Mutating a nanobody against a GNAT acetyltransferase

The target is a GNAT family N-acetyltransferase from Enterobacterales: MGIQFRLAHASDVEAIFDVRTSVTENHLSRKEMQQMGITEATIAAMIAQGPCAWVAIDNGKIVGFSMILTDEGCLFSACVVPDYENKGIGRGLVSAAETELFKHHQIA

The starting nanobody, numbered sequentially along its chain: QVQLVESGGGLVQPGGRLRLSCAASGFPFPFHRMQWYRQSPGTERELVAAIRAGDGGTDYGDSVKGRFTISRDNAKTTVYLEMNSLKPEDTATYYCSARIRGRNYWGRGTQVTVSS

Computed backbone of the complex, before any changes:
Amino acid sequence: MGIQFRLAHASDVEAIFDVRTSVTENHLSRKEMQQMGITEATIAAMIAQGPCAWVAIDNGKIVGFSMILTDEGCLFSACVVPDYENKGIGRGLVSAAETELFKHHQIA
Amino acid sequence: QVQLVESGGGLVQPGGRLRLSCAASGFPFPFHRMQWYRQSPGTERELVAAIRAGDGGTDYGDSVKGRFTISRDNAKTTVYLEMNSLKPEDTATYYCSARIRGRNYWGRGTQVTVSS
């Protein structure tokens, strides 16, 4: 697969929410996330403040994402759209996130 | 506009119980560590209890271990402190705190008074 992994930009947030709402396991609607303070605006602000999320891209389309909790130093989530599951994309998203986590552990 | 609103404080006798609540808003609550601190007049604020985002792991100050329990409800964006076997030394203003990108944000506090 020609899957690219890169750091998320604030402009990716709509697609990240599309991925998050596309999964059946541990599904959350946008409304359920909004009730918990998780909105496109709050996630875009987090992304703008520093590295915390990564995207997997196939032909310009975001098909997965991962996020870390910088204050906790841990992986928070990794999601892949159903049609792209079981192709190693989740592992790639986790690997990208863990590279950033390693930087924080060396400093702290 | 982070908001943290504590409630559940009051006057209670030694050996008593109280449950504090902190309603949170203005940030993605499930992503952030939540904490309870307390402060008596003339002292520094001290950590009482913390609960991590993600796995929900907890930490407690030595003086409250075994007596206090922190918990959180992400769907209600609320953190709790269950306080049992209260002692006069637990008398303080209790503050809810959210740790967001390495900084603590604070509520206004709720007073707990343990007195015969």

All structures and binding effects here are predictions from modelled interfaces, not measurements.

What does P28→W do in the nanobody's CDR1?

Result: Predicted affinity falls sharply. The compact proline rests against the target's I38 and T42, while the tryptophan variant has no reliable pose. The large ring may not fit, or the loop may need proline's rigidity.

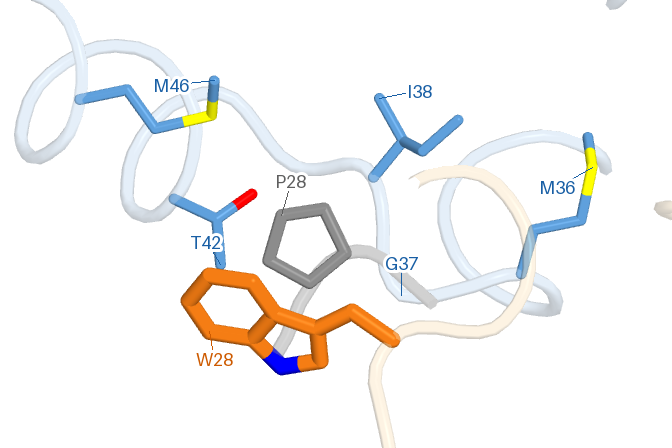
P28→W near target M36, I38 and T42, with the old side chain gray, the new one orange and target residues blue. Each close-up shows one of several predicted models, with close polar atoms joined by dashes; the text follows the consensus of the predictions, so the two can differ.

How about F27→L + F31→V + R101→L + G102→V?

Result: This is expected to be a much weaker binder, and it cannot be placed with confidence. In the starting design, binder F31 nestles among target I38, I43, M46, M67, L69 and F76. Valine would fill less of that hydrophobic pocket, though any of the four mutations could be responsible.

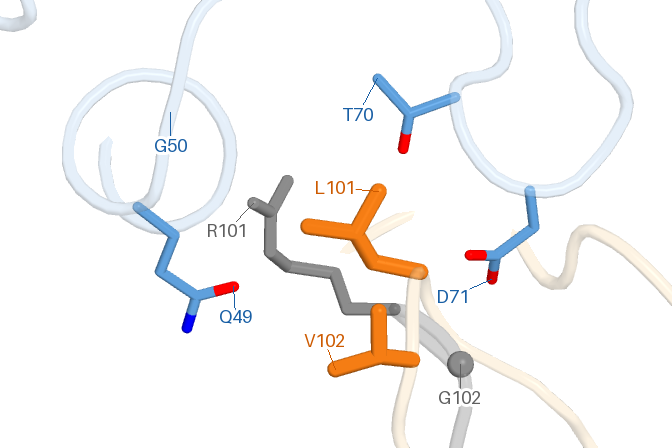
R101→L and G102→V near target Q49 and D71, laid onto the earlier pose.

What happens with P28→F + F31→I + A53→G + R101→G?

Result: The combination is expected to hurt badly. No dependable pose emerges. It alters two CDR1 contacts and strips the side chains that meet target E72 and Q49, so the cause is unresolved.

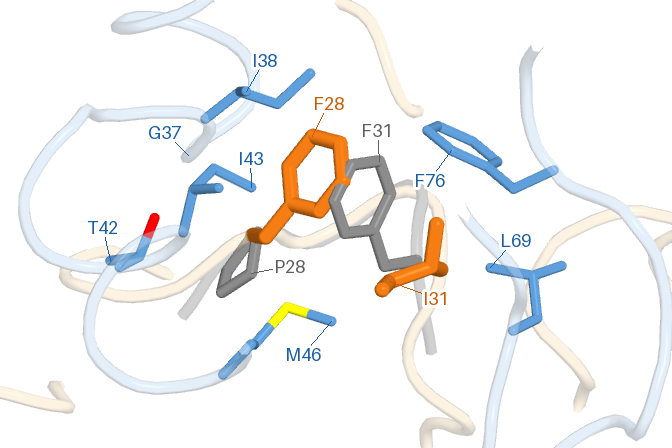
F31→I and P28→F near target I38, T42, M46 and F76.

What about R99→Y in CDR3?

Result: Predicted affinity rises, and this variant becomes the incumbent. Arginine only grazed target D71, whereas tyrosine lies against it. Binder R33 also gains a salt bridge to target E72, while binder G102 loses its backbone hydrogen bond to D71. The new packing and charge pair plausibly outweigh that loss.

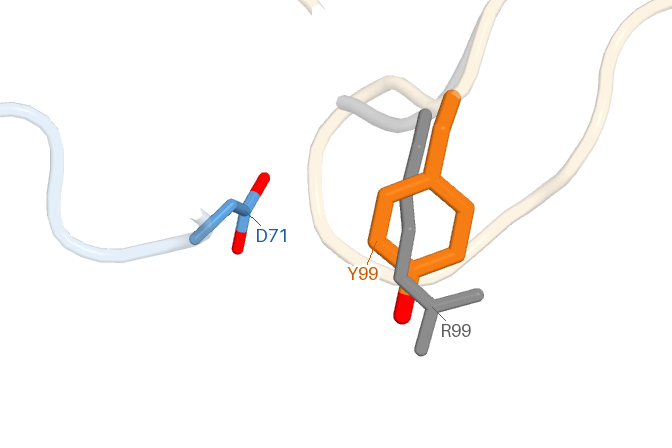
R99→Y beside target D71.

With Y99 in place, what does R101→N do?

Result: Predicted binding is essentially unchanged, so R101 stays. Asparagine gives up arginine's packing and hydrogen bond with target Q49 but keeps the backbone hydrogen bond to target D71. In this design, the Q49 contacts appear dispensable.

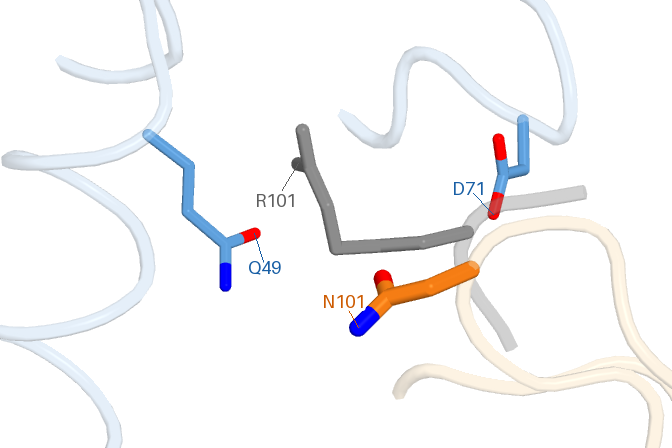
R101→N near target Q49 and D71.

How does F27→G + R33→Y + Y99→H + R101→I fare?

Result: It is a far poorer predicted binder, with no trustworthy pose. Tyrosine cannot reproduce R33's salt bridge to target E72, and glycine may loosen CDR1, but neither effect is tested alone.

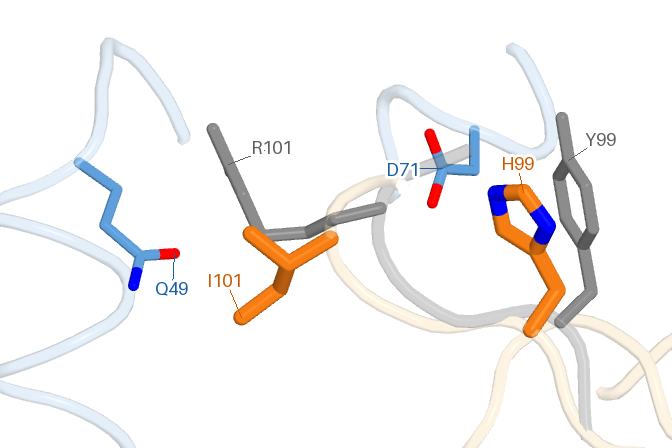
R101→I and Y99→H near target Q49 and D71, laid onto the earlier pose.

And F27→N + F29→L + F31→L + G54→A?

Result: These mutations are predicted to weaken binding greatly, and the placement becomes uncertain. Three CDR1 aromatic rings go at once, including the one in the target's pocket. Both pocket filling and loop shape could suffer.

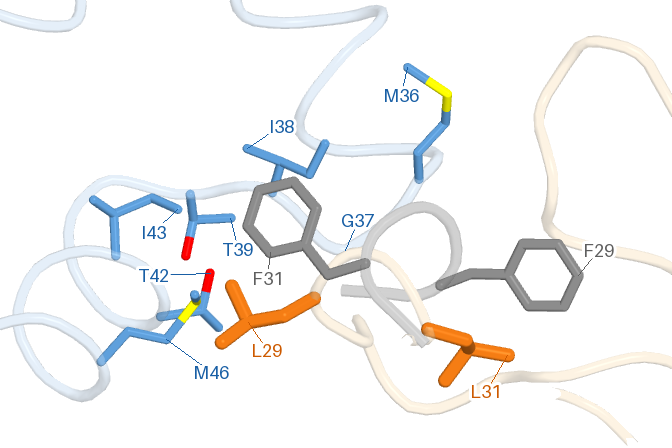
F31→L and F29→L near target M36, I38 and M46, laid onto the earlier pose.

What does R52→H do in CDR2?

Result: Predicted affinity holds about level, and the incumbent stays. Histidine keeps the packing against target E72 and adds a hydrogen bond. The pose also shifts: binder P28 leaves target I38 for A45, M46 and Q49, while binder F29 and P30 lose their hold on target M36. Gains and losses seem to cancel.

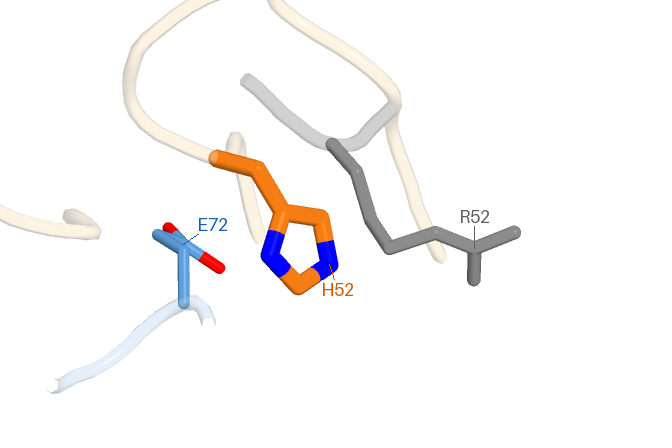
R52→H beside target E72.

What comes of F27→N + P28→Y + F31→Y + Y99→F?

Result: Predicted affinity drops steeply, and no convincing complex forms. Tyrosine at 31 would bring a hydroxyl into the target's greasy pocket, and tyrosine at 28 is much bulkier than proline. Both are suspects, without proof.

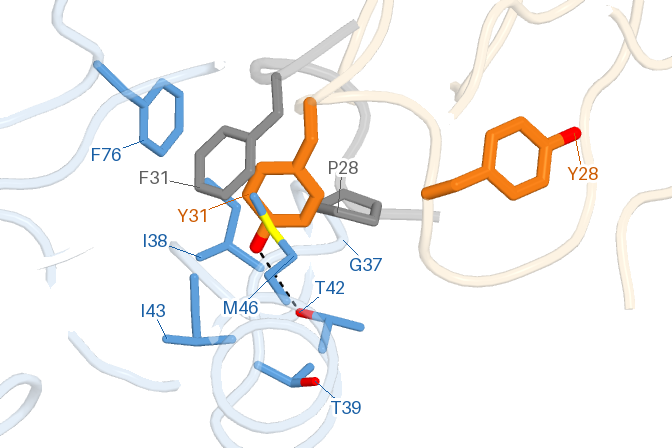
F31→Y and P28→Y near target I38, T42, M46 and F76.

How about P28→R + F31→Y + R52→K + G102→R?

Result: A much weaker binder is expected, again without a settled pose. Adding positive charge near target D71 might look attractive, but the variant also replaces P28 and F31, so the charge's own effect cannot be read.

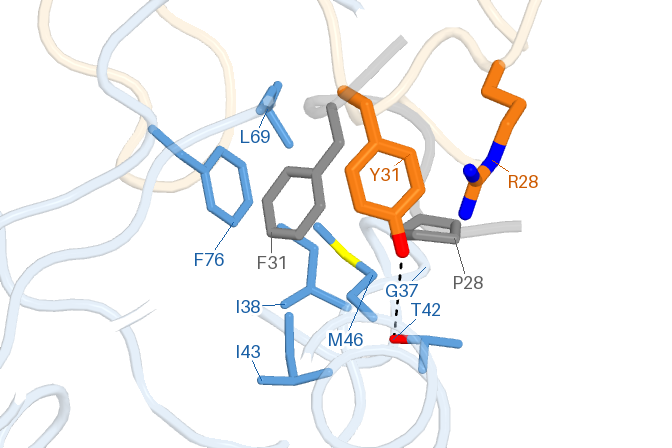
F31→Y and P28→R near target I38, T42, L69 and F76.

What happens with A53→M in CDR2?

Result: It is expected to hurt. Alanine sits against target E72, while methionine reaches to target L69 and F76 instead. Binder G102 regains its hydrogen bond to target D71, but binder F31 loses touch with L69. The methionine may be competing with F31 for space.

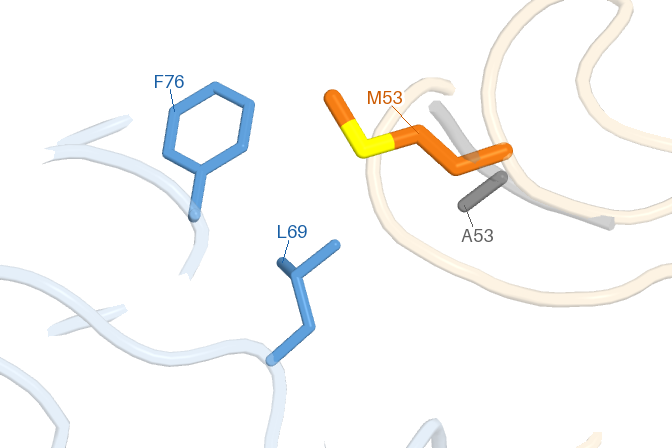
A53→M near target L69 and F76, with the old binder laid onto the new pose.

And G54→M, one position along?

Result: This mutation is predicted to strengthen binding, and it joins Y99 in the incumbent. Glycine hardly reached target L69, whereas methionine settles against target I38 and F76 at no cost to binder F31's contacts. The pose shifts as it did with R52→H. Since that shift brought no net gain then, the added hydrophobic packing is the likelier explanation.

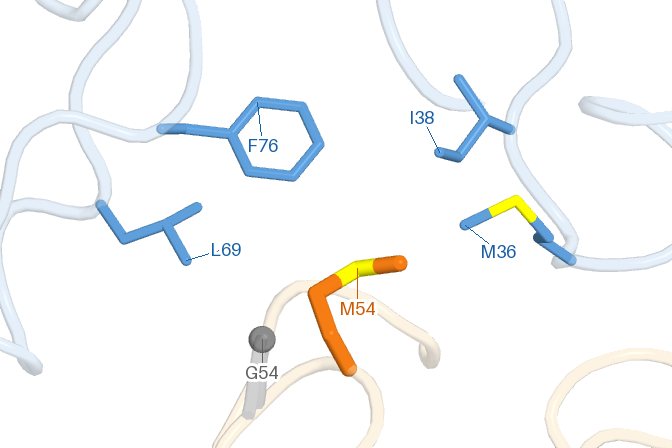
G54→M near target I38, L69 and F76, with the old binder laid onto the new pose.

What does P30→A + R52→H + D55→G + Y99→H do?

Result: This is a better predicted binder, and all four mutations carry forward. Binder H52 trades arginine's salt bridge to target E72 for a hydrogen bond. A30 and H99 keep their predecessors' contacts with target G37 and D71, and position 55 still has no stable partner. Elsewhere, binder M54 picks up target L69, and framework N74 hydrogen bonds to the backbone of target M36. The fit may be closer overall, but no single mutation can take the credit.

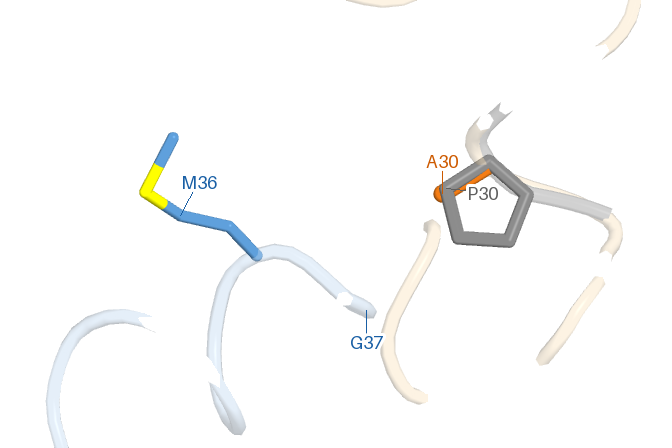
P30→A near target M36 and G37.

How does R101→Y fare in this incumbent?

Result: Predicted affinity falls. Tyrosine keeps arginine's contacts with target Q49, G50 and D71 and adds T70 and H104. The contacts do not explain the decline, a reminder that touching more residues need not help.

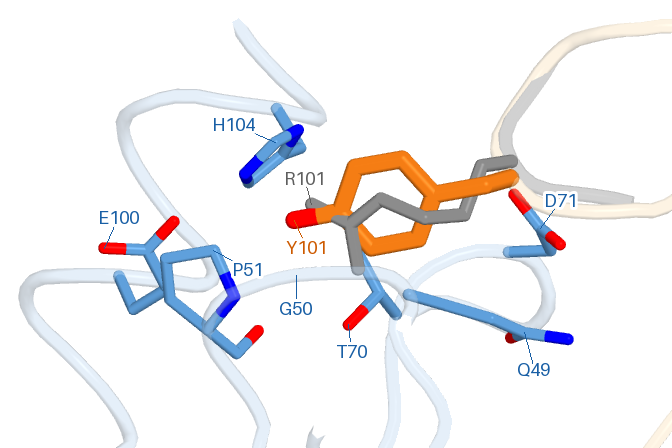
R101→Y near target Q49, G50, T70, D71 and H104.

What about R101→K?

Result: It is expected to hurt substantially, despite preserving the charge. Lysine keeps the backbone hydrogen bond to target D71, and both packs against target Q49 and hydrogen bonds to its backbone. However, it loses target G50, and binder F31 loses target M67. A subtle change in seating is possible, though these losses hardly explain so large a drop.

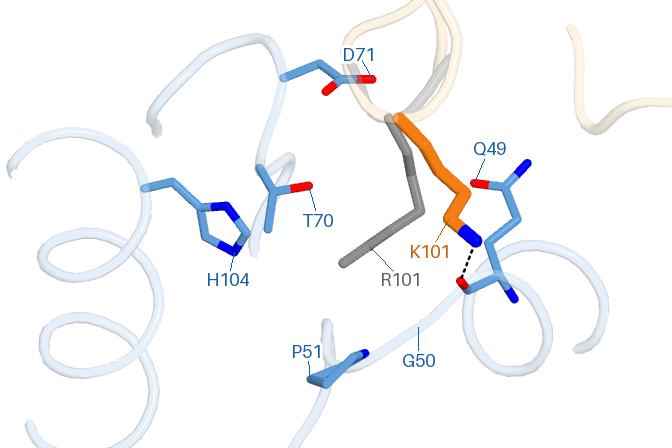
R101→K near target Q49, G50 and D71.

What happens with H32→K + A53→K + I100→L + R101→Y?

Result: The variant is a far poorer predicted binder and has no reliable pose. Binder H32 had packed against target M46 and hydrogen bonded to Q49, which lysine may not manage. R101→Y and a longer side chain at 53 were each unfavorable before, so there are several possible causes.

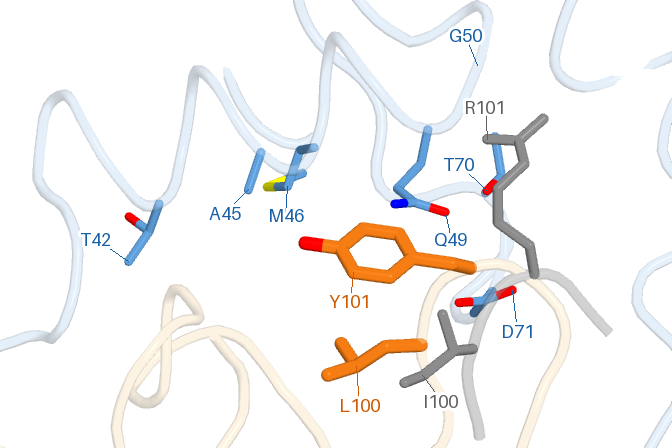
R101→Y and I100→L near target M46, Q49 and D71.

The best design carries P30→A + R52→H + G54→M + D55→G + R99→H. It has a confidently modelled interface and is expected to bind much more strongly than the starting nanobody.

Its sequence: QVQLVESGGGLVQPGGRLRLSCAASGFPFAFHRMQWYRQSPGTERELVAAIHAMGGGTDYGDSVKGRFTISRDNAKTTVYLEMNSLKPEDTATYYCSAHIRGRNYWGRGTQVTVSS

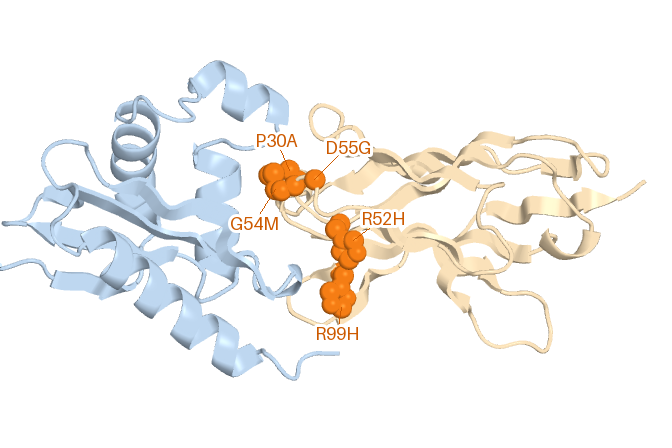
The final complex, with the target pale blue, the binder pale orange and side chains that differ from the start as orange spheres.

What does this target want? The predictions favor a hydrophobic core, with binder F31 in the pocket lined by target I38, I43, M46, M67, L69 and F76, and binder M54 alongside it. Every variant replacing F31 fares badly, although each also carries other mutations. Keep the compact proline at binder position 28, against the target's T42 to Q49 stretch, and a small alanine at 53. Tryptophan at 28 and methionine at 53 are each predicted to hurt on their own.

Around that core, the models favor polar partners. Binder R33 forms a salt bridge with target E72, and H52 hydrogen bonds to it. Binder H32 meets target Q49, and N74 reaches the backbone of target M36. Target D71 takes a ring at binder position 99, tyrosine or histidine, along with backbone hydrogen bonds from 101 and 102. At 101, arginine is the safest predicted choice: asparagine is neutral in an earlier design, but tyrosine and especially lysine are worth avoiding.